# Substitutions in a minibinder against a Phocaeicola coprophilus HU domain-containing protein

The target is an HU domain-containing protein from Phocaeicola coprophilus.

Target sequence: MAVKIAFYESPDPTGDGVKHFHARAVERETIRMDRLSHFVTHRCTVSESDILAVLTALSDVMVDAFLEGHRVYLRGLGYFDITLTNDEIRSLKEGNVRKVHFKSVKFVPEASLRKRLERGMKFVRASSTIPFSNRLTEEEVNEKLAGYFASHPFITRMEMQKLCGFKRSMALACINRLIDEGRLRNMGTRRTPVYVPVEGAFPLPDSEAGE

Starting binder sequence: SDELERIYREARRQLIAFAERGGSDDELFALALRRIEALHRAAGPDPARRAEAWRYIAALVEEYDRLMRERRQ

Co-folded model of the target and the binder:
Amino acid sequence: MAVKIAFYESPDPTGDGVKHFHARAVERETIRMDRLSHFVTHRCTVSESDILAVLTALSDVMVDAFLEGHRVYLRGLGYFDITLTNDEIRSLKEGNVRKVHFKSVKFVPEASLRKRLERGMKFVRASSTIPFSNRLTEEEVNEKLAGYFASHPFITRMEMQKLCGFKRSMALACINRLIDEGRLRNMGTRRTPVYVPVEGAFPLPDSEAGE
Amino acid sequence: SDELERIYREARRQLIAFAERGGSDDELFALALRRIEALHRAAGPDPARRAEAWRYIAALVEEYDRLMRERRQ
Repeated sequence: MAVKIAFYESPDPTGDGVKHFHARAVERETIRMDRLSHFVTHRCTVSESDILAVLTALSDVMVDAFLEGHRVYLRGLGYFDITLTNDEIRSLKEGNVRKVHFKSVKFVPEASLRKRLERGMKFVRASSTIPFSNRLTEEEVNEKLAGYFASHPFITRMEMQKLCGFKRSMALACINRLIDEGRLRNMGTRRTPVYVPVEGAFPLPDSEAGE
Repeated sequence: SDELERIYREARRQLIAFAERGGSDDELFALALRRIEALHRAAGPDPARRAEAWRYIAALVEEYDRLMRERRQ
């Protein structure tokens, strides 16, 4: 049981050229109420149907509580509270409830929840296969680039994104890896990078090898 | 091929002459890209001619990189 982590290059707010990276949790899902009810029924003697009914009713009860301005506390979890906003009020005489508006609901975890997570939290690096949007292997990327360079003499980051279905950060990571491997080079400027293939780096598949 | 070699030689001359006249870096880059595209187009679909064109493209990129290194302080 571990949180899967991937590392991404952060924006360079100073422009000093020093690379900075940040971690994100990846390969995660949202556990919806049906699946949540399934897990809960294994921890108690209450049926899955009854758990689903309770969770549905809980939302209605919480709405009623918030409409009265109350917090909802769940032991082991923490507090749900409303947040408000108001139009400009410059004096107590300008105070009018018509200037007050509902903003949001917030969750404030209690210390026991945080401590249980801190004690149990473990991290593993996500699999080396990290193209998010397309799950392309290195061989699949190479094939797409070979086809692309058959009809184009160079590529930009945006074209890499369109070709492979990559997000910006994934396209940059792929390009930088190919540069480190000596297969691409940046011919453009820092502001307008243009990448040219190194001769022979992206051969078209030989359809009749051995002729 | 005589055509690809002629395109390459003319492109190389144009880059050197433009750099010697003190043309802007952006214009030199744009010129280099246009000449690379011309080599790629002139190759057509034949595999051997395409491989020859890529050798000339590589040579033109090296010339451009040399000119840019000479212009830096």

Every structure and binding outcome described here is computed, and none is measured.

## E62D

The E62D mutant, altered in the binder's third helix, shows a large predicted gain in affinity over the starting design. Both glutamate and aspartate form a salt bridge with target R185, so the new contacts lie elsewhere. Binder R50 hydrogen-bonds to the target's A150 backbone, while target E199 gains packing from binder W54 and a salt bridge from binder R55. The shorter acid may let the helix settle more favorably. This mutant becomes the reference.

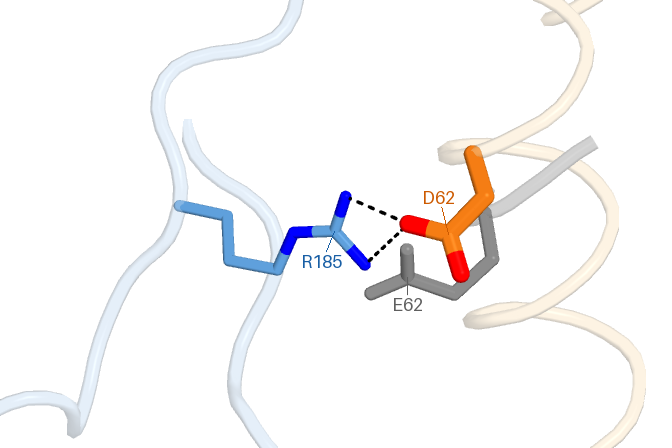
E62D beside target R185, with the old side chain in gray, the new one in orange and the target residue in blue. The close-ups each come from a single predicted structure, whose polar contacts are dashed; the text counts only contacts that most of the models share.

## F29P

With F29P, in the second helix, the binder is predicted to rank far below the reference. Phenylalanine lies against target M187, G188 and V194, whereas proline only grazes G188 and T189. The lost hydrophobic cover probably matters, and proline may also disturb the helix.

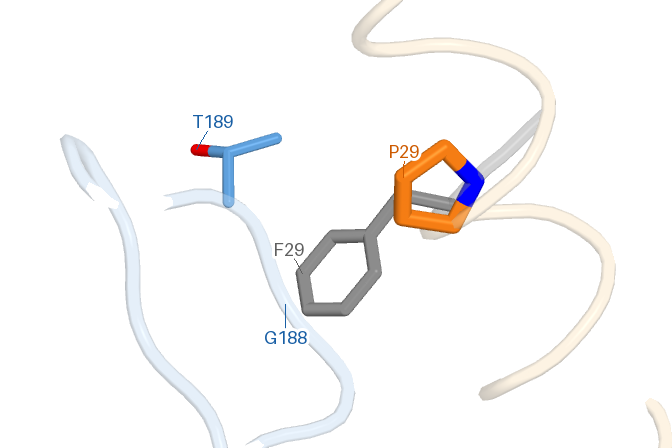
F29P near target G188 and T189, with the old binder laid onto the new pose.

## F29E

F29E seems to hurt predicted binding badly. Glutamate makes only glancing contact with target T189, T192 and V194. Since it suits a helix much better than proline does, the likely common cause is loss of the aromatic ring. In both mutants binder L33 reaches target V194 without making up the difference, and F29 stays.

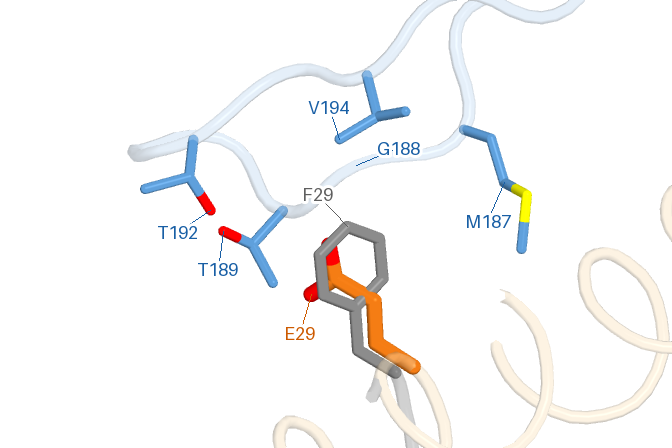
F29E with target M187, G188, T189, T192 and V194.

## D65Q

Evaluated computationally, D65Q in the third helix helps binding. Aspartate's salt bridge with target R185 gives way to hydrogen bonds from glutamine to R185 and to the target's N186 backbone. The longer amide can donate as well as accept hydrogen bonds, and the charge may be dispensable because binder D62 already pairs with the arginine. The reference is now E62D/D65Q.

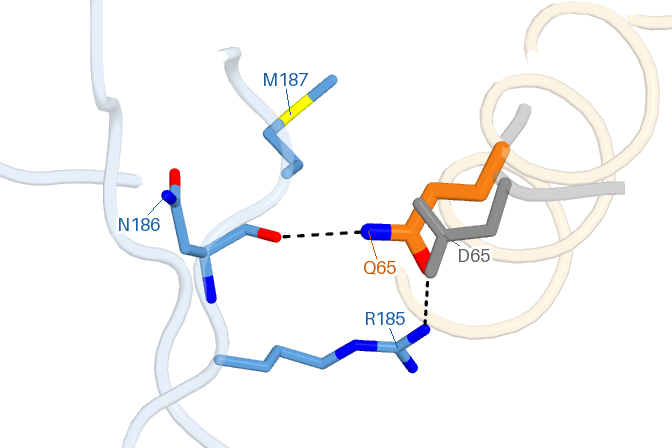
D65Q with target R185, N186 and M187.

## L33F

The L33F mutant's engagement with the target is expected to fade sharply. Leucine, on the second helix, sits against target F154 and M187. With phenylalanine the complex cannot be modelled reliably, so there are no new contacts to interpret. The ring may simply be too bulky for that space, and L33 is retained.

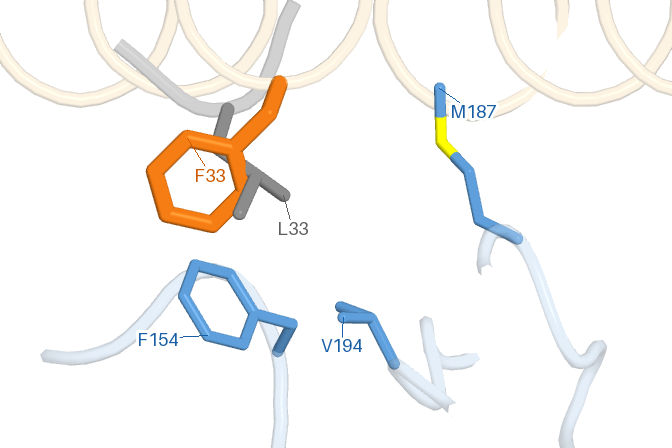
L33F with target F154, M187 and V194.

## A58N

Applied to the reference, A58N is predicted to benefit binding. Alanine, on the third helix, hardly reaches target R185. Asparagine hydrogen-bonds to that arginine and to the target's P197 backbone, and rests against target V198. A small neutral amide appears to satisfy polar groups that alanine leaves unused, although binder I36 loses contact with target F154. The reference becomes A58N/E62D/D65Q.

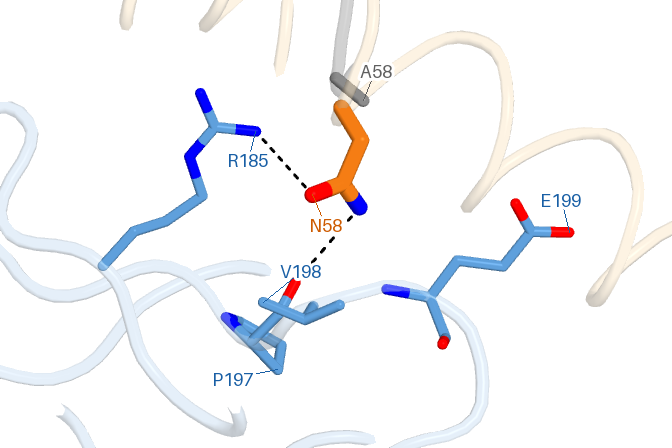
A58N with target R185, P197, V198 and E199.

## I57L

With I57L, the binder ranks below the reference in predicted binding. This third-helix isoleucine only brushes target V196, and leucine is similarly marginal against target P153 and V196. The contacts do not explain the loss. I57 stays.

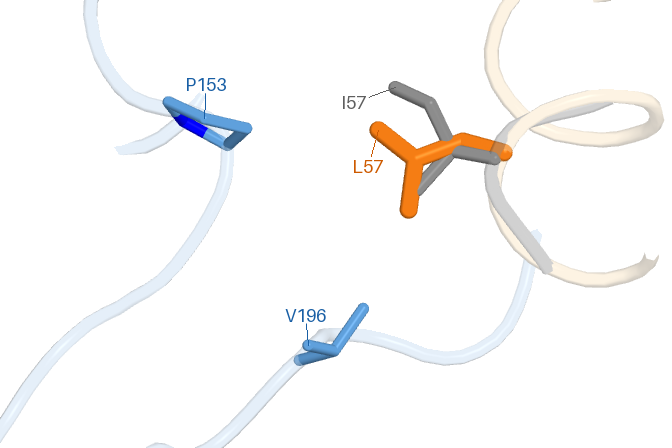
I57L near target P153 and V196, with the old binder superposed on the new pose.

## H40I

H40I appears to do considerable harm to modelled binding. Histidine, on the second helix, hydrogen-bonds to the target's F149 backbone and nestles against its S151, H152 and P153. Isoleucine keeps only the S151 and P153 contacts. Binder I36 also loses target M187, and binder W54 loses target E199, suggesting that the branched, nonpolar side chain unsettles the wider interface. The reference is unchanged.

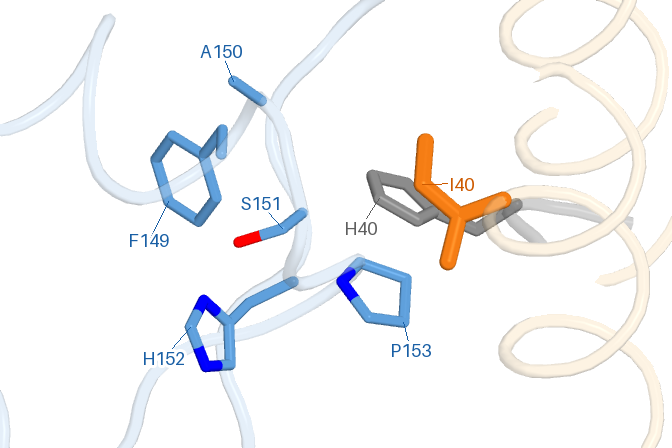
H40I with target F149, A150, S151, H152 and P153.

## N58I

When binding is computed for N58I, it falls steeply. Isoleucine cannot make asparagine's hydrogen bonds and only skims target R185 and P197. Binder W54 comes away from target F149 and E199, and binder V61 from target R185, although binder L33 picks up target V194. This polar site seems poorly suited to a branched hydrophobic residue, and N58 is kept.

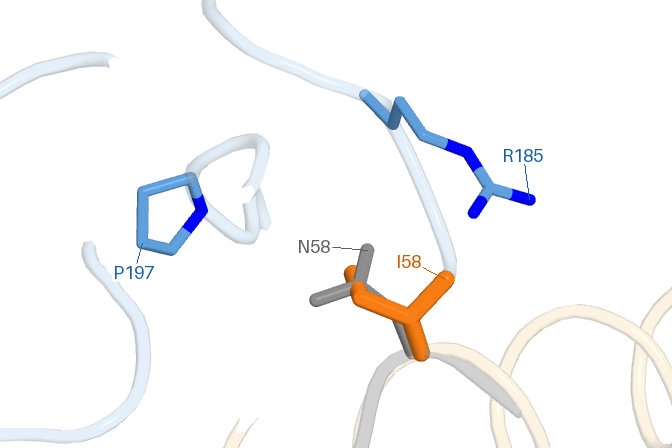
N58I near target R185 and P197, with the old binder laid onto the new pose.

## R50V

The R50V mutant's predicted engagement with the target remains about steady. Arginine, on the third helix, touches target A150 and hydrogen-bonds to its backbone, while valine finds no lasting contact. That bond therefore seems to contribute little, which makes it an unlikely explanation for the effect of E62D. The reference keeps R50.

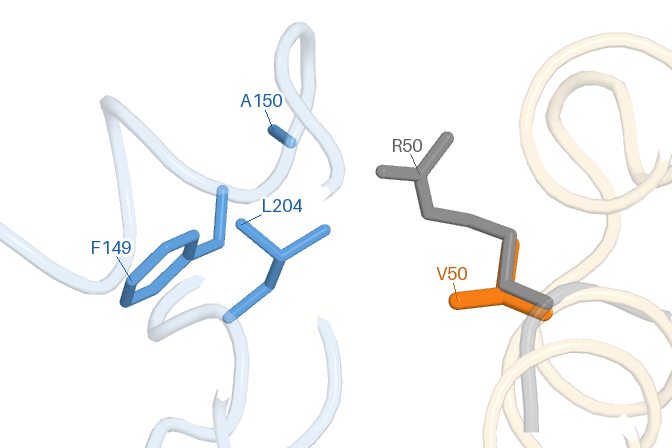
R50V with target F149, A150 and L204.

## V61Y

In this binder, V61Y is predicted to be highly detrimental to binding. Valine, on the third helix, fits among target R185, M187 and V196. The tyrosine mutant yields no trustworthy bound arrangement, plausibly because a large ring cannot enter a space suited to valine. The substitution is not carried forward.

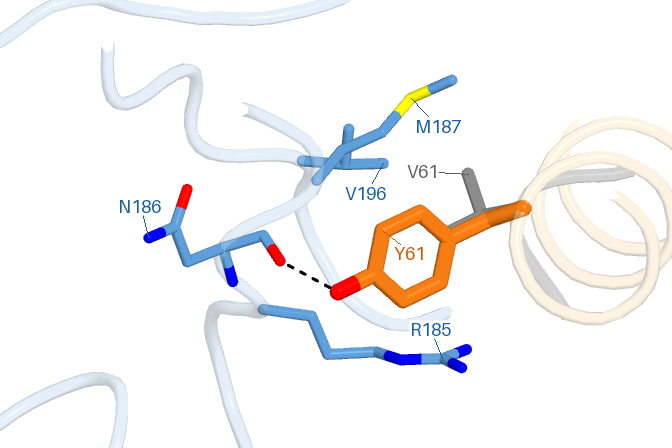
V61Y with target R185, N186, M187 and V196.

## N58D

Modelled against the target, N58D gives a large loss in affinity. Aspartate forms a salt bridge with target R185, but it cannot donate a hydrogen bond to the target's P197 backbone, and it puts negative charge near target E199. Binder W54 also loses target F149. Because aspartate is nearly the same shape as asparagine, the repulsion and the missing donor are the likely causes. N58 again stays.

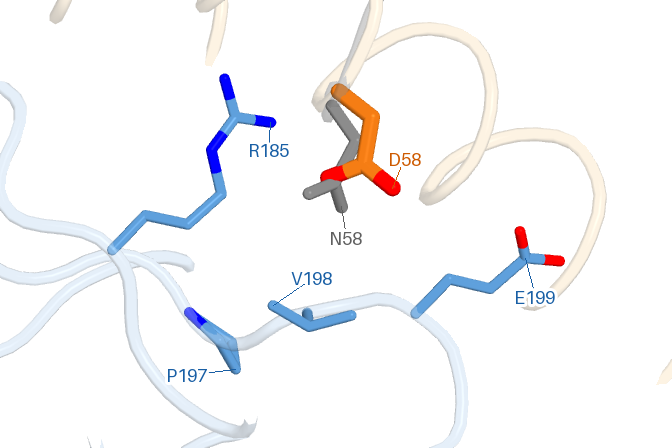
N58D with target R185, P197, V198 and E199.

## Y64G

With Y64G, the binder is expected to rank far below the reference. Tyrosine leans on target M187, whereas glycine makes no stable contact. Binder W54 and N58 lose their packing against target F149 and V198, respectively, while binder L33 gains target V194. Removing the ring probably uncovers part of the methionine, and glycine may also loosen the third helix. Y64 is retained.

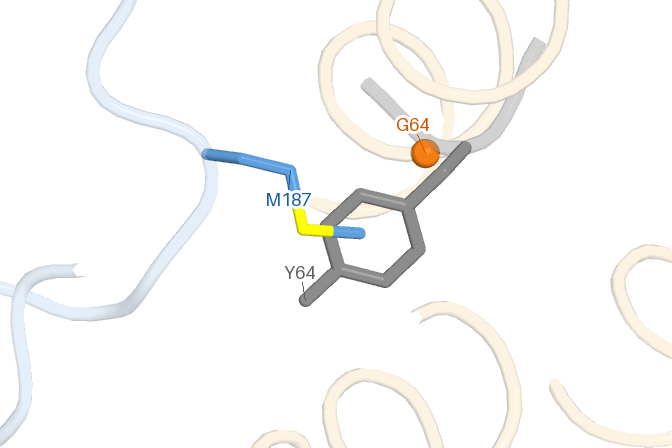
Y64G beside target M187.

## V61D

V61D seems to weaken predicted binding severely. Aspartate still touches target R185 and M187 and adds a salt bridge to R185, but it gives up target V196. Binder N58 and Q65 both lose their hydrogen bonds to the arginine, though N58 finds the target's E199 backbone. A charge in this largely nonpolar spot probably costs more than the salt bridge returns, and V61 stays.

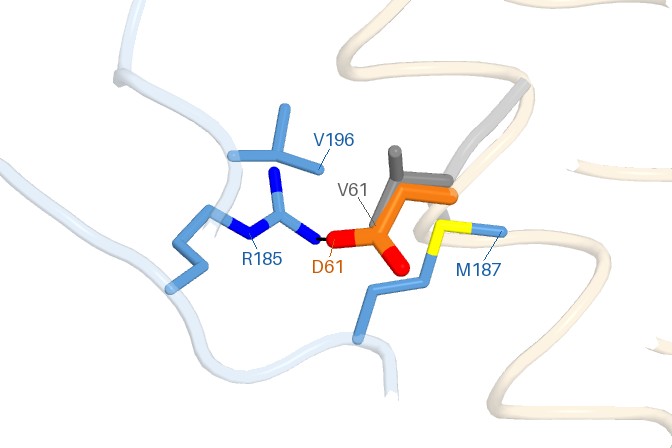
V61D with target R185, M187 and V196.

## H40K

Evaluated in the same way, H40K greatly hurts predicted binding. The mutant cannot be placed on the target with confidence, so any explanation is tentative. A long, charged lysine may fit poorly where histidine lies against the target's F149 to P153 stretch. The reference stands.

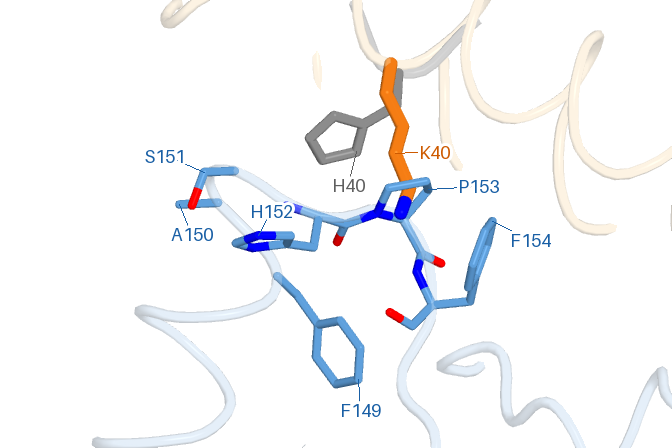
H40K with target F149 through F154, the mutant laid onto the earlier design's pose.

## H40S

The H40S mutant's engagement with the target is expected to hold roughly level. Serine retains only the contact with target P153, so histidine's hydrogen bond is apparently dispensable. Binder R50 now bonds to the target's F149 backbone and touches its S151, and binder P47 meets target S207. A small polar residue may leave room for compensation in a way that isoleucine and lysine do not. With no clear gain, the reference keeps H40.

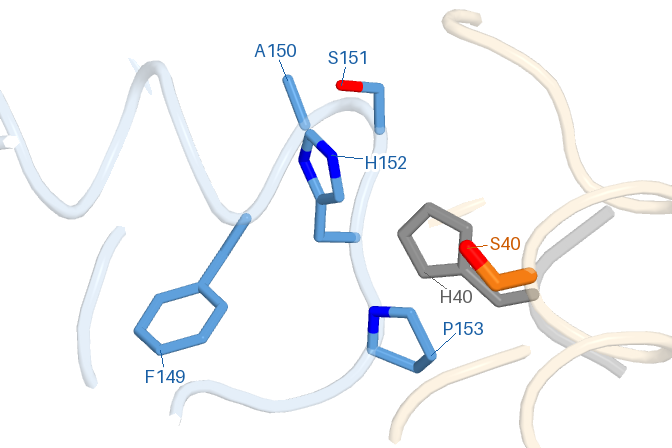
H40S with target F149, A150, S151, H152 and P153.

## A58N/E62D/D65Q and what the target favors

The best design overall is A58N/E62D/D65Q, which ranks far above the start in predicted binding and has a confidently modelled interface.

Final binder sequence: SDELERIYREARRQLIAFAERGGSDDELFALALRRIEALHRAAGPDPARRAEAWRYINALVDEYQRLMRERRQ

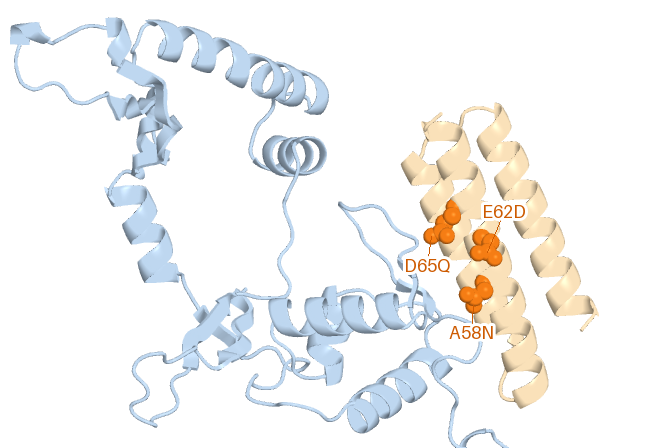
The whole final complex, with the target in pale blue, the binder in pale orange and the A58N/E62D/D65Q side chains as orange spheres.

The predictions favor closely fitted hydrophobic cover around target M187, extending to its F154, V194 and V196. On the binder, that means aromatic rings at 29 and 64, leucine at 33 and valine at 61. They disfavor removing those rings, introducing rings at 33 or 61, placing an acid at 29 or 61, and even exchanging I57 for leucine. Binder I36, E37, W54 and R55 also line the interface, but no substitution tests them.

Around target R185, the predictions favor a short acid at binder position 62 and neutral amides at 58 and 65 that reach both the arginine and the target backbone. Further acids at 58 or 61 are best avoided, even though each forms a salt bridge.

Near target F149 to P153, the predictions allow histidine or serine at binder position 40 and strongly disfavor isoleucine or lysine, while position 50 accepts valine about as well as arginine.